Scientist: Which surface does this 78-residue minibinder cover on its target, an ArsR/SmtB family transcription factor from Clostridioides difficile?

Colleague: A mostly helical face, where polar and charged side chains border a hydrophobic patch. The binder's first and third helices lie against it. All structures and outcomes here are computed, so experiments might tell a different story.

Scientist: The target sequence is MEQVKYEEMSNIFKALSDSNRIKIVDLLYKNGETCACNLLDEFNISQPTLSHHLKVLSDTGILLQRKEANWIHYRINDEKIIEIKEFFNNISK

The starting binder is GSSEERREERIENAADAAALLLRILNRDLDPEVAEALGKAFEEALAEDIDDDEEFDDIFDQVVKEIAEAYRELKAEQQ

Predicted structure:
């Protein structure tokens, strides 16, 4: 199983160090795959602002997208989580 | 906001991100245990950071704390 590199882990942490992006990931962690429309209902922000945050998270590999009909659904990328887990497992030795 | 307020906000966001990472990394653990570790880590990190606004220094400290917490969780599960 491949692991993330230190610089990649830093970029992931930076992407998570925003209150909106923390809430997005927390919601997806608790609720599972969720469409962008339902995510928008949980925030007091514009759709373009939410789309920006989702792109930032997706660019790090933490989120995966799935288009179904006219909606984009987001979920946590379990493979990336495994890679992050291996990163911490290796530095904790 | 003042530079002090901005520093405090960045520290709080970093601590919250660390707590979230710990919960995600420990999906197979009791959620109450994972939350308690995240909260303890957040409180320890906030106490130890006083003057530095460099994100990289905060990240390095958070990585060390997560690695130690993760190591302790693995030891308890054996």
């Amino acid at each position: 199983m491949e692991q993330v590199k230190y610089e990649e882990m830093s970029n992931i942490f930076k992407a998570l160090s925003d209150s909106n992006r923390i809430k997005i990931v927390d919601l997806l962690y608790k609720n599972g795959e969720t469409c962008a429309c339902n995510l928008l209902d949980e925030f007091n922000i514009s759709q373009p602002t939410l789309s920006h945050h989702l792109k930032v998270l997706s660019d790090t590999g933490i989120l995966l997208q799935r288009k179904e009909a006219n909606w984009i659904h987001y979920r946590i990328n379990d493979e990336k989580i495994i890679e992050i887990k291996e990163f911490f497992n290796n530095i904790s030795k | 906001g003042s530079s002090e307020e901005r520093r405090e906000e960045r520290i709080e966001n970093a601590a919250d991100a660390a707590a979230l990472l710990l919960r995600i990394l420990n999906r197979d653990l009791d959620p109450e245990v994972a939350e308690a570790l995240g909260k303890a880590f957040e409180e320890a990190l906030a106490e130890d950071i006083d003057d530095d606004e460099e994100f990289d220094d905060i990240f390095d400290q958070v990585v060390k704390e997560i690695a130690e917490a993760y190591r302790e969780l693995k030891a308890e599960q054996q």

Each trial edits the reference, meaning the best design so far. What would you anticipate for binding from L20F?

Colleague: A large predicted decline. Leu20, in the binder's first helix, rests against the target's Ile22, Val25 and Asp26. With phenylalanine there is no reliable pose, perhaps because a rigid ring cannot fit where leucine does.

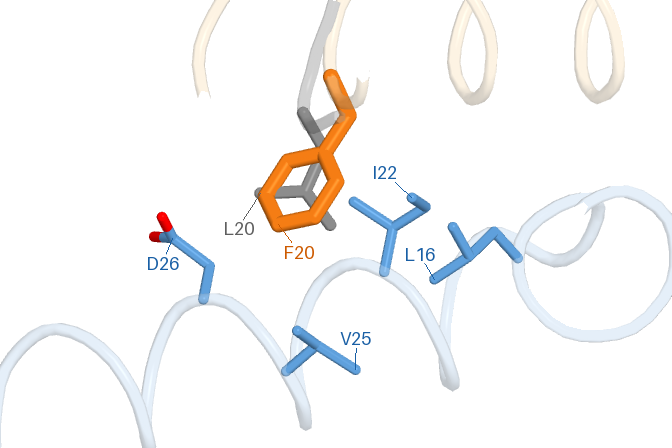
L20F near the target's Leu16, Ile22, Val25 and Asp26, with the old side chain gray, the new one orange and target residues blue. In every panel, a dashed line is a polar contact in that particular model; the description keeps to bonds found in a majority of the models.

Scientist: Does D16F sacrifice binding strength?

Colleague: Yes, a great deal, as predicted. Asp16, on the same helix, only grazes the target's Ile22, and the variant cannot be placed with confidence. So faint a contact doesn't explain the loss.

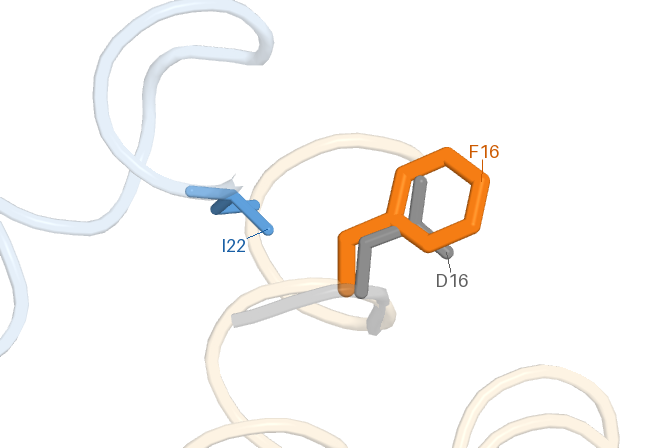
D16F beside the target's Ile22.

Scientist: Up, down or flat: how does V62F affect binding?

Colleague: Down, in the prediction. Val62, in the binder's third helix, meets the target's Phe13. A second ring might seem a natural partner, but no convincing complex emerges, possibly for lack of room.

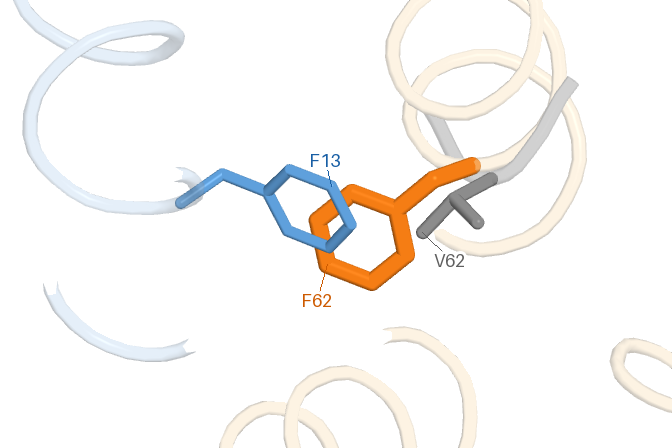
V62F beside the target's Phe13.

Scientist: Does Y70V make a better or a worse binder?

Colleague: A far worse one, computationally. Tyr70 reaches from the third helix to the target's Lys85 and Asn89. Valine leaves the pose uncertain, probably being too short to span that gap.

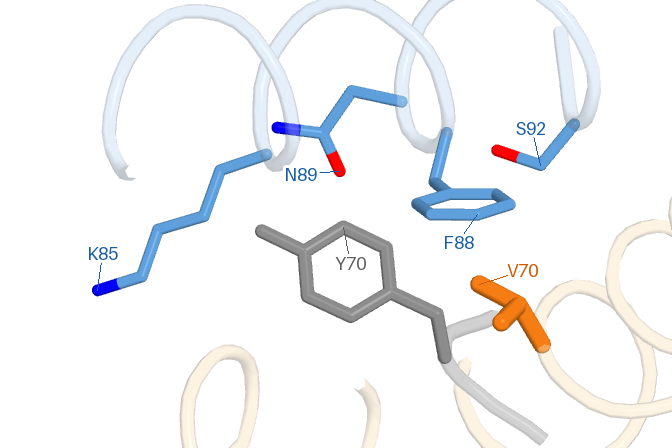
Y70V with the target's Lys85, Phe88, Asn89 and Ser92.

Scientist: Is R71A a gain, a loss or neutral?

Colleague: A predicted loss. The binder's neighboring Arg71 lies against the target's Ser92 and hydrogen-bonds to its backbone. Alanine's methyl group cannot make that bond, which may be why the placement becomes doubtful.

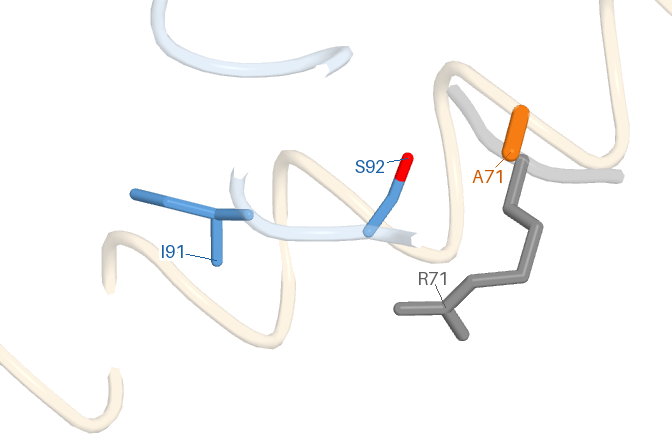
R71A near the target's Ile91 and Ser92.

Scientist: What would you expect from V62D?

Colleague: A steep decline in modelled binding. The binder's valine offers the target's Phe13 a nonpolar surface, whereas aspartate brings a charge that is costly to bury, and no dependable pose results. Taken with the phenylalanine, this suggests a site for something small and hydrophobic.

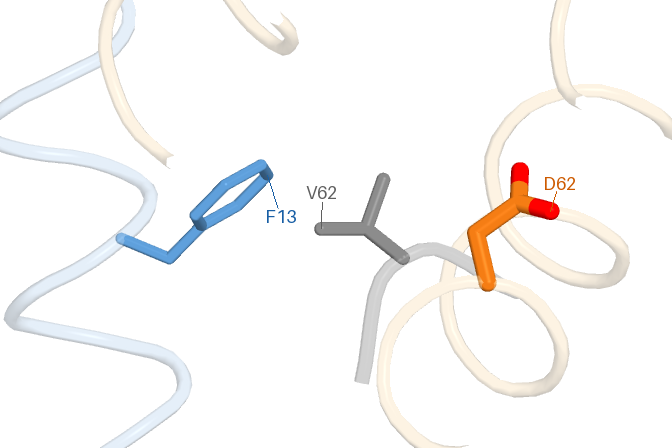
V62D, laid onto the earlier design's pose, beside the target's Phe13.

Scientist: Does R23H cost binding strength?

Colleague: Yes, the predicted cost is large. Arg23, in the first helix, forms a salt bridge with the target's Asp26 and a hydrogen bond, involving backbone, with Tyr29. Histidine is shorter and mostly uncharged, a likely reason the variant finds no clear position.

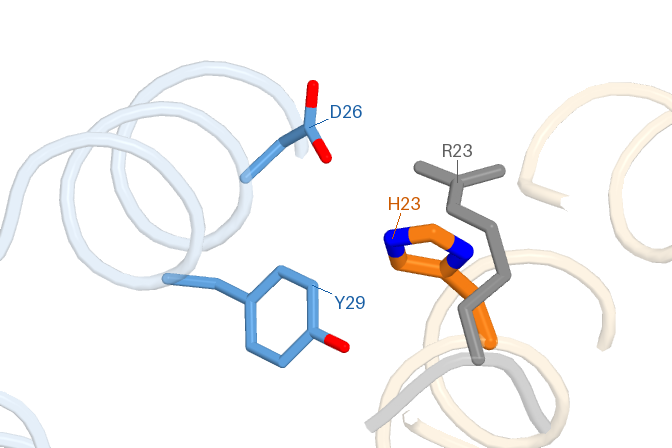
R23H with the target's Asp26 and Tyr29.

Scientist: Does I66Y send binding up, down or nowhere?

Colleague: Down, by the prediction. Ile66, in the third helix, touches the target's Phe88. Tyrosine gives no trustworthy pose, and I suspect its ring is too bulky for the space.

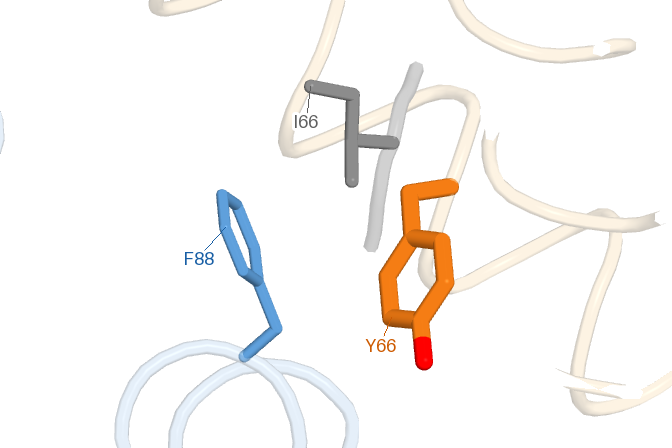
I66Y, laid onto the earlier design's pose, beside the target's Phe88.

Scientist: Is the binder better or worse with R23F?

Colleague: Much worse, as modelled, and its placement is unresolved. Phenylalanine could in principle stack on the target's Tyr29, but cannot replace arginine's salt bridge to Asp26. Both edits here point to a need for reach and positive charge.

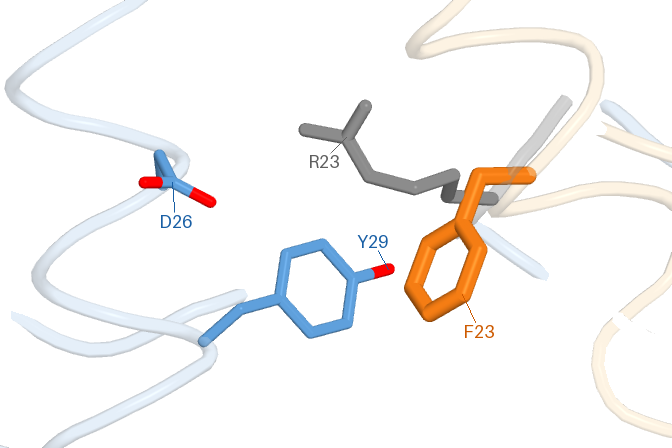
R23F with the target's Asp26 and Tyr29.

Scientist: How would you label V63I: gain, loss or neutral?

Colleague: A predicted gain, so it becomes the reference. In the third helix, Val63 contacts the target's Phe87 and Ile91, while isoleucine contacts Phe87 and Phe88. Its extra carbon plausibly fills that aromatic patch better. Elsewhere, the binder's Asp56 gains a salt bridge to the target's Lys14, and the binder's Arg27 loses its packing against the target's Tyr29.

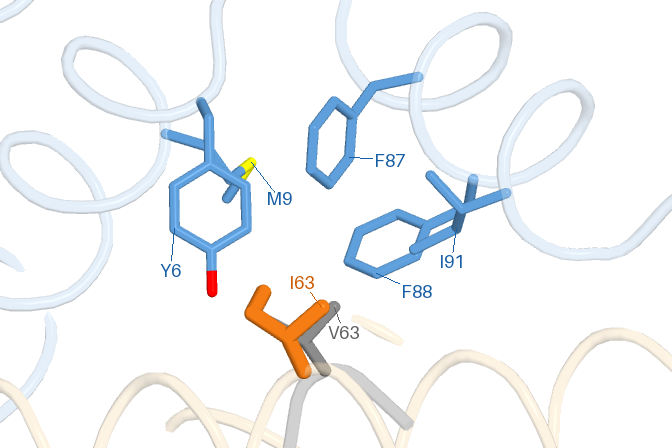
V63I among the target's Tyr6, Met9, Phe87, Phe88 and Ile91.

Scientist: With V63I carried forward, what do you anticipate from N13Y?

Colleague: A sharp predicted decline. Asn13, in the first helix, sits against Ser17 and Asp18 in a target loop. Tyrosine yields no credible complex, suggesting that this polar corner suits a compact side chain.

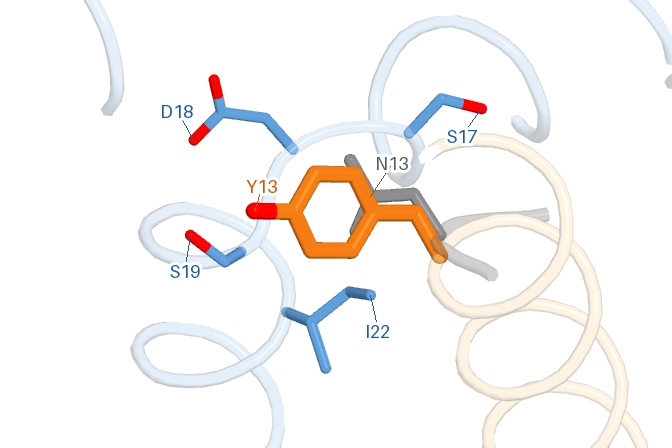
N13Y near the target's Ser17, Asp18, Ser19 and Ile22.

Scientist: Does L25W give up any strength?

Colleague: Yes, it is predicted to. Leu25, late in the first helix, packs against the target's Ile84, Lys85 and Phe88. Tryptophan keeps all three, but a backbone hydrogen bond to Lys85 disappears. The target's Phe13 also trades the binder's Ala14 for Ile66, and the binder's Tyr70 gains contact with the target's Lys85. The larger ring may be nudging the helices out of their preferred fit.

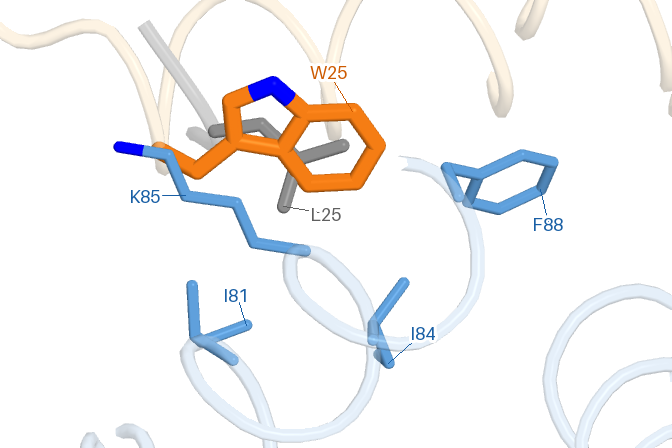
L25W with the target's Ile81, Ile84, Lys85 and Phe88.

Scientist: Up, down or flat for R27S?

Colleague: Predicted binding goes down. Arg27, in the loop after the binder's first helix, just brushes the target's Tyr29, and so does serine. These contacts leave the drop unexplained.

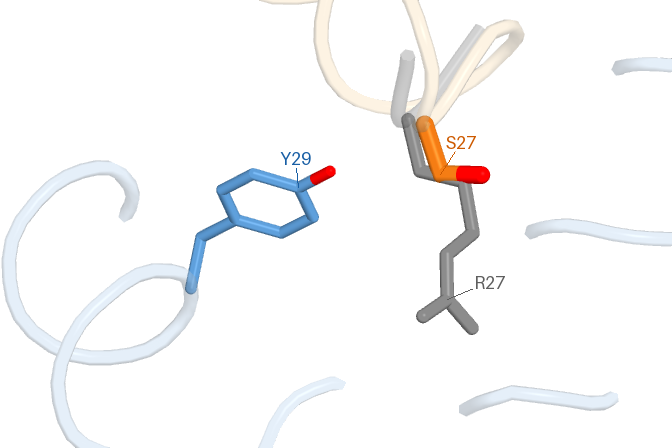
R27S beside the target's Tyr29.

Scientist: Would A17R leave us a better or a worse binder?

Colleague: The prediction is far worse. Ala17, in the first helix, nestles among the target's Phe13, Leu16 and Ile22. Arginine gives no reliable arrangement, presumably because a long, charged side chain overfills this hydrophobic niche.

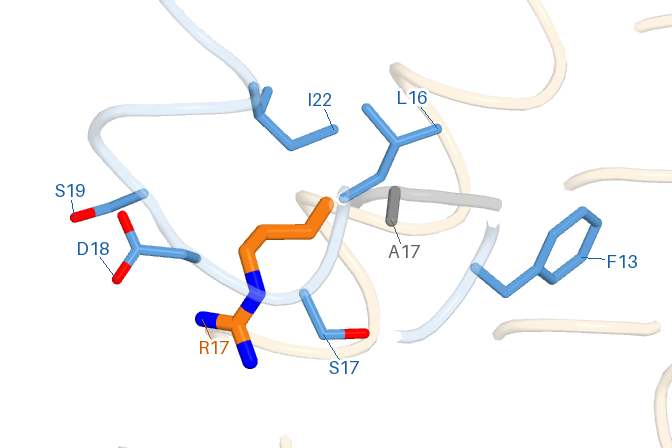
A17R with the target's Phe13, Leu16, Ser17, Asp18, Ser19 and Ile22.

Scientist: Gain, loss or neutral for L21Q?

Colleague: A large computed loss, with the pose in doubt. In the reference, the binder's Leu21 makes only a glancing contact with the target's Met9, which hardly accounts for it. Glutamine's polar amide may be unwelcome in these nonpolar surroundings.

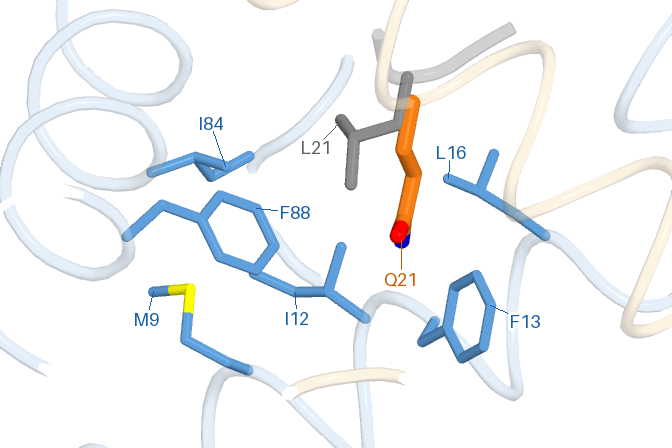
L21Q among the target's Met9, Ile12, Phe13, Leu16, Ile84 and Phe88.

Scientist: What outcome would you expect for A17Y?

Colleague: A large decline is predicted. Where alanine tucks against the target's Phe13, Leu16 and Ile22, tyrosine leaves the binder without a settled position. Since an uncharged ring fares badly like arginine, size looks like the shared problem.

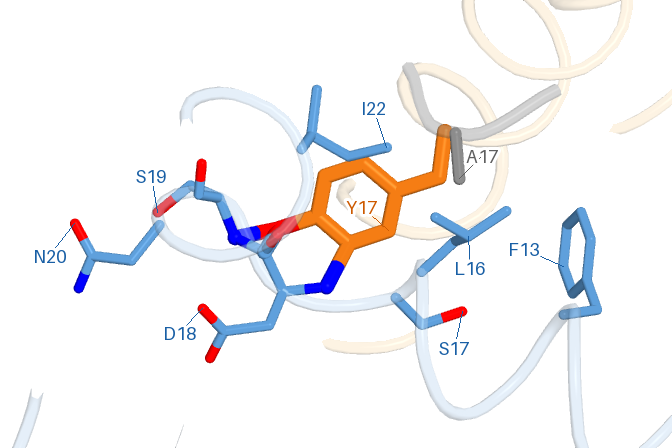
A17Y with the target's Phe13, Leu16, Ser17, Asp18, Ser19, Asn20 and Ile22.

Scientist: Is strength sacrificed with L20A?

Colleague: Yes, heavily, in the prediction. Of leucine's target partners, alanine keeps Ile22 and loses Val25 and Asp26. The binder's Asn13 also leaves the target's loop, and the binder's Arg23 loses its hydrogen bond to the target's Tyr29. New contacts from the binder's Ala17 and Leu21, to the target's Ser17 and Met9 respectively, apparently don't compensate. Alanine seems too small here, as phenylalanine seems too large.

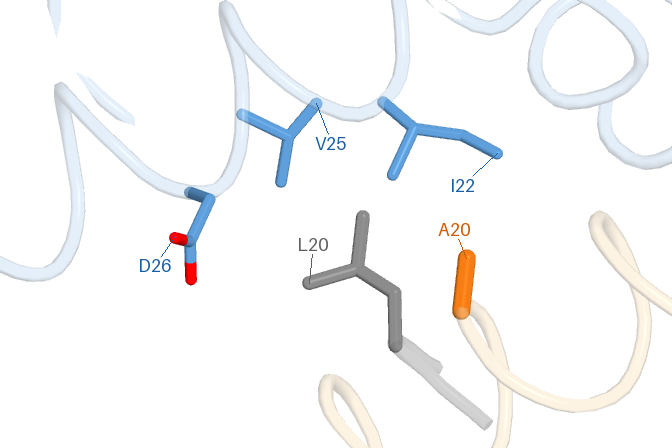
L20A with the target's Ile22, Val25 and Asp26.

Scientist: Which way does I24W move binding: up, down or flat?

Colleague: Down, as computed. Ile24, in the first helix, touches the target's Tyr29 and Ile81. Tryptophan adds Leu16, Val25 and Ile84, and the binder's Leu21 gains the target's Met9. Yet the binder's Leu20, Arg23 and Leu25 lose, respectively, packing with the target's Asp26, the hydrogen bond to Tyr29 and packing with Ile84. The ring appears to win contacts at its neighbors' expense.

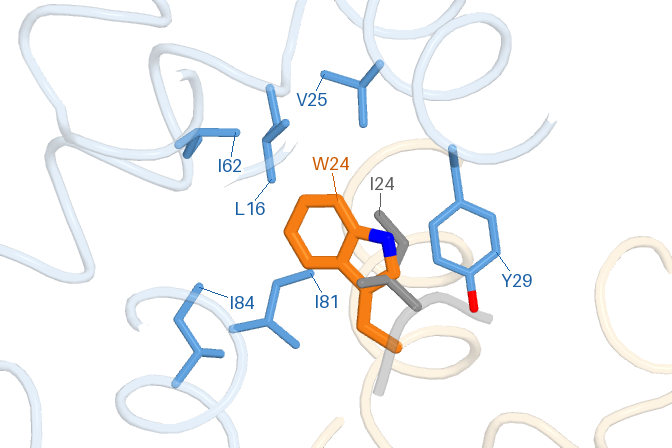
I24W among the target's Leu16, Val25, Tyr29, Ile62, Ile81 and Ile84.

Scientist: And does I66V make the binder better or worse?

Colleague: Far better, by prediction, and it becomes the reference. Isoleucine touches the target's Phe88, while the smaller valine touches both Phe88 and Phe13. The binder's Phe59 gains the target's Lys14 and Ser17, and the binder's Asp60 now packs against the target's Tyr6. Meanwhile the binder's Ala14, Ala17 and Phe55 lose contact with the target's Phe13. Trimming one carbon may let the third helix seat more snugly, which also fits tyrosine's poor showing here.

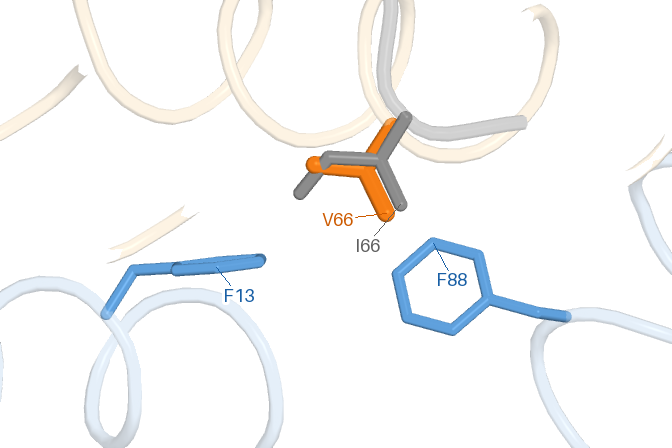
I66V with the target's Phe13 and Phe88.

Scientist: Which design comes out best overall?

Colleague: V63I/I66V, which has a confidently modelled interface and is predicted to bind far better than the start. Its sequence is GSSEERREERIENAADAAALLLRILNRDLDPEVAEALGKAFEEALAEDIDDDEEFDDIFDQVIKEVAEAYRELKAEQQ

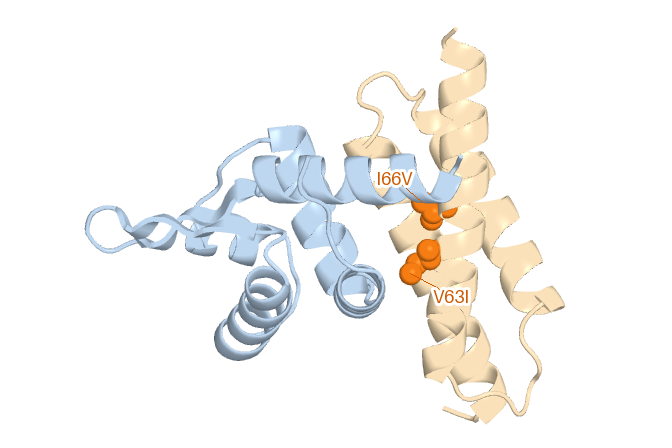
The whole final complex, with the target pale blue, the binder pale orange and the side chains that differ from the start as orange spheres.

Scientist: So what does this target want from a binder?

Colleague: The predictions favor closely sized nonpolar side chains. On the binder's third helix, that means Val62, Ile63 and Val66, along with Phe59, covering the target's Phe13, Phe87 and Phe88. On the first, it means a tiny Ala17 against the target's Leu16 and Ile22, followed by aliphatic Leu20, Leu21, Ile24 and Leu25.

Around that core, they favor keeping the binder's compact Asn13, its positive Arg23 for the target's Asp26, and its long Tyr70 and Arg71 for the target's Asn89 and Ser92. The binder's Asp16 and Arg27 are also worth keeping, for less clear reasons.

They argue against new aromatic rings at any position tried, polar or charged groups in the hydrophobic core, and drastic shortening of side chains that reach the target. Both favorable edits add or remove just one carbon.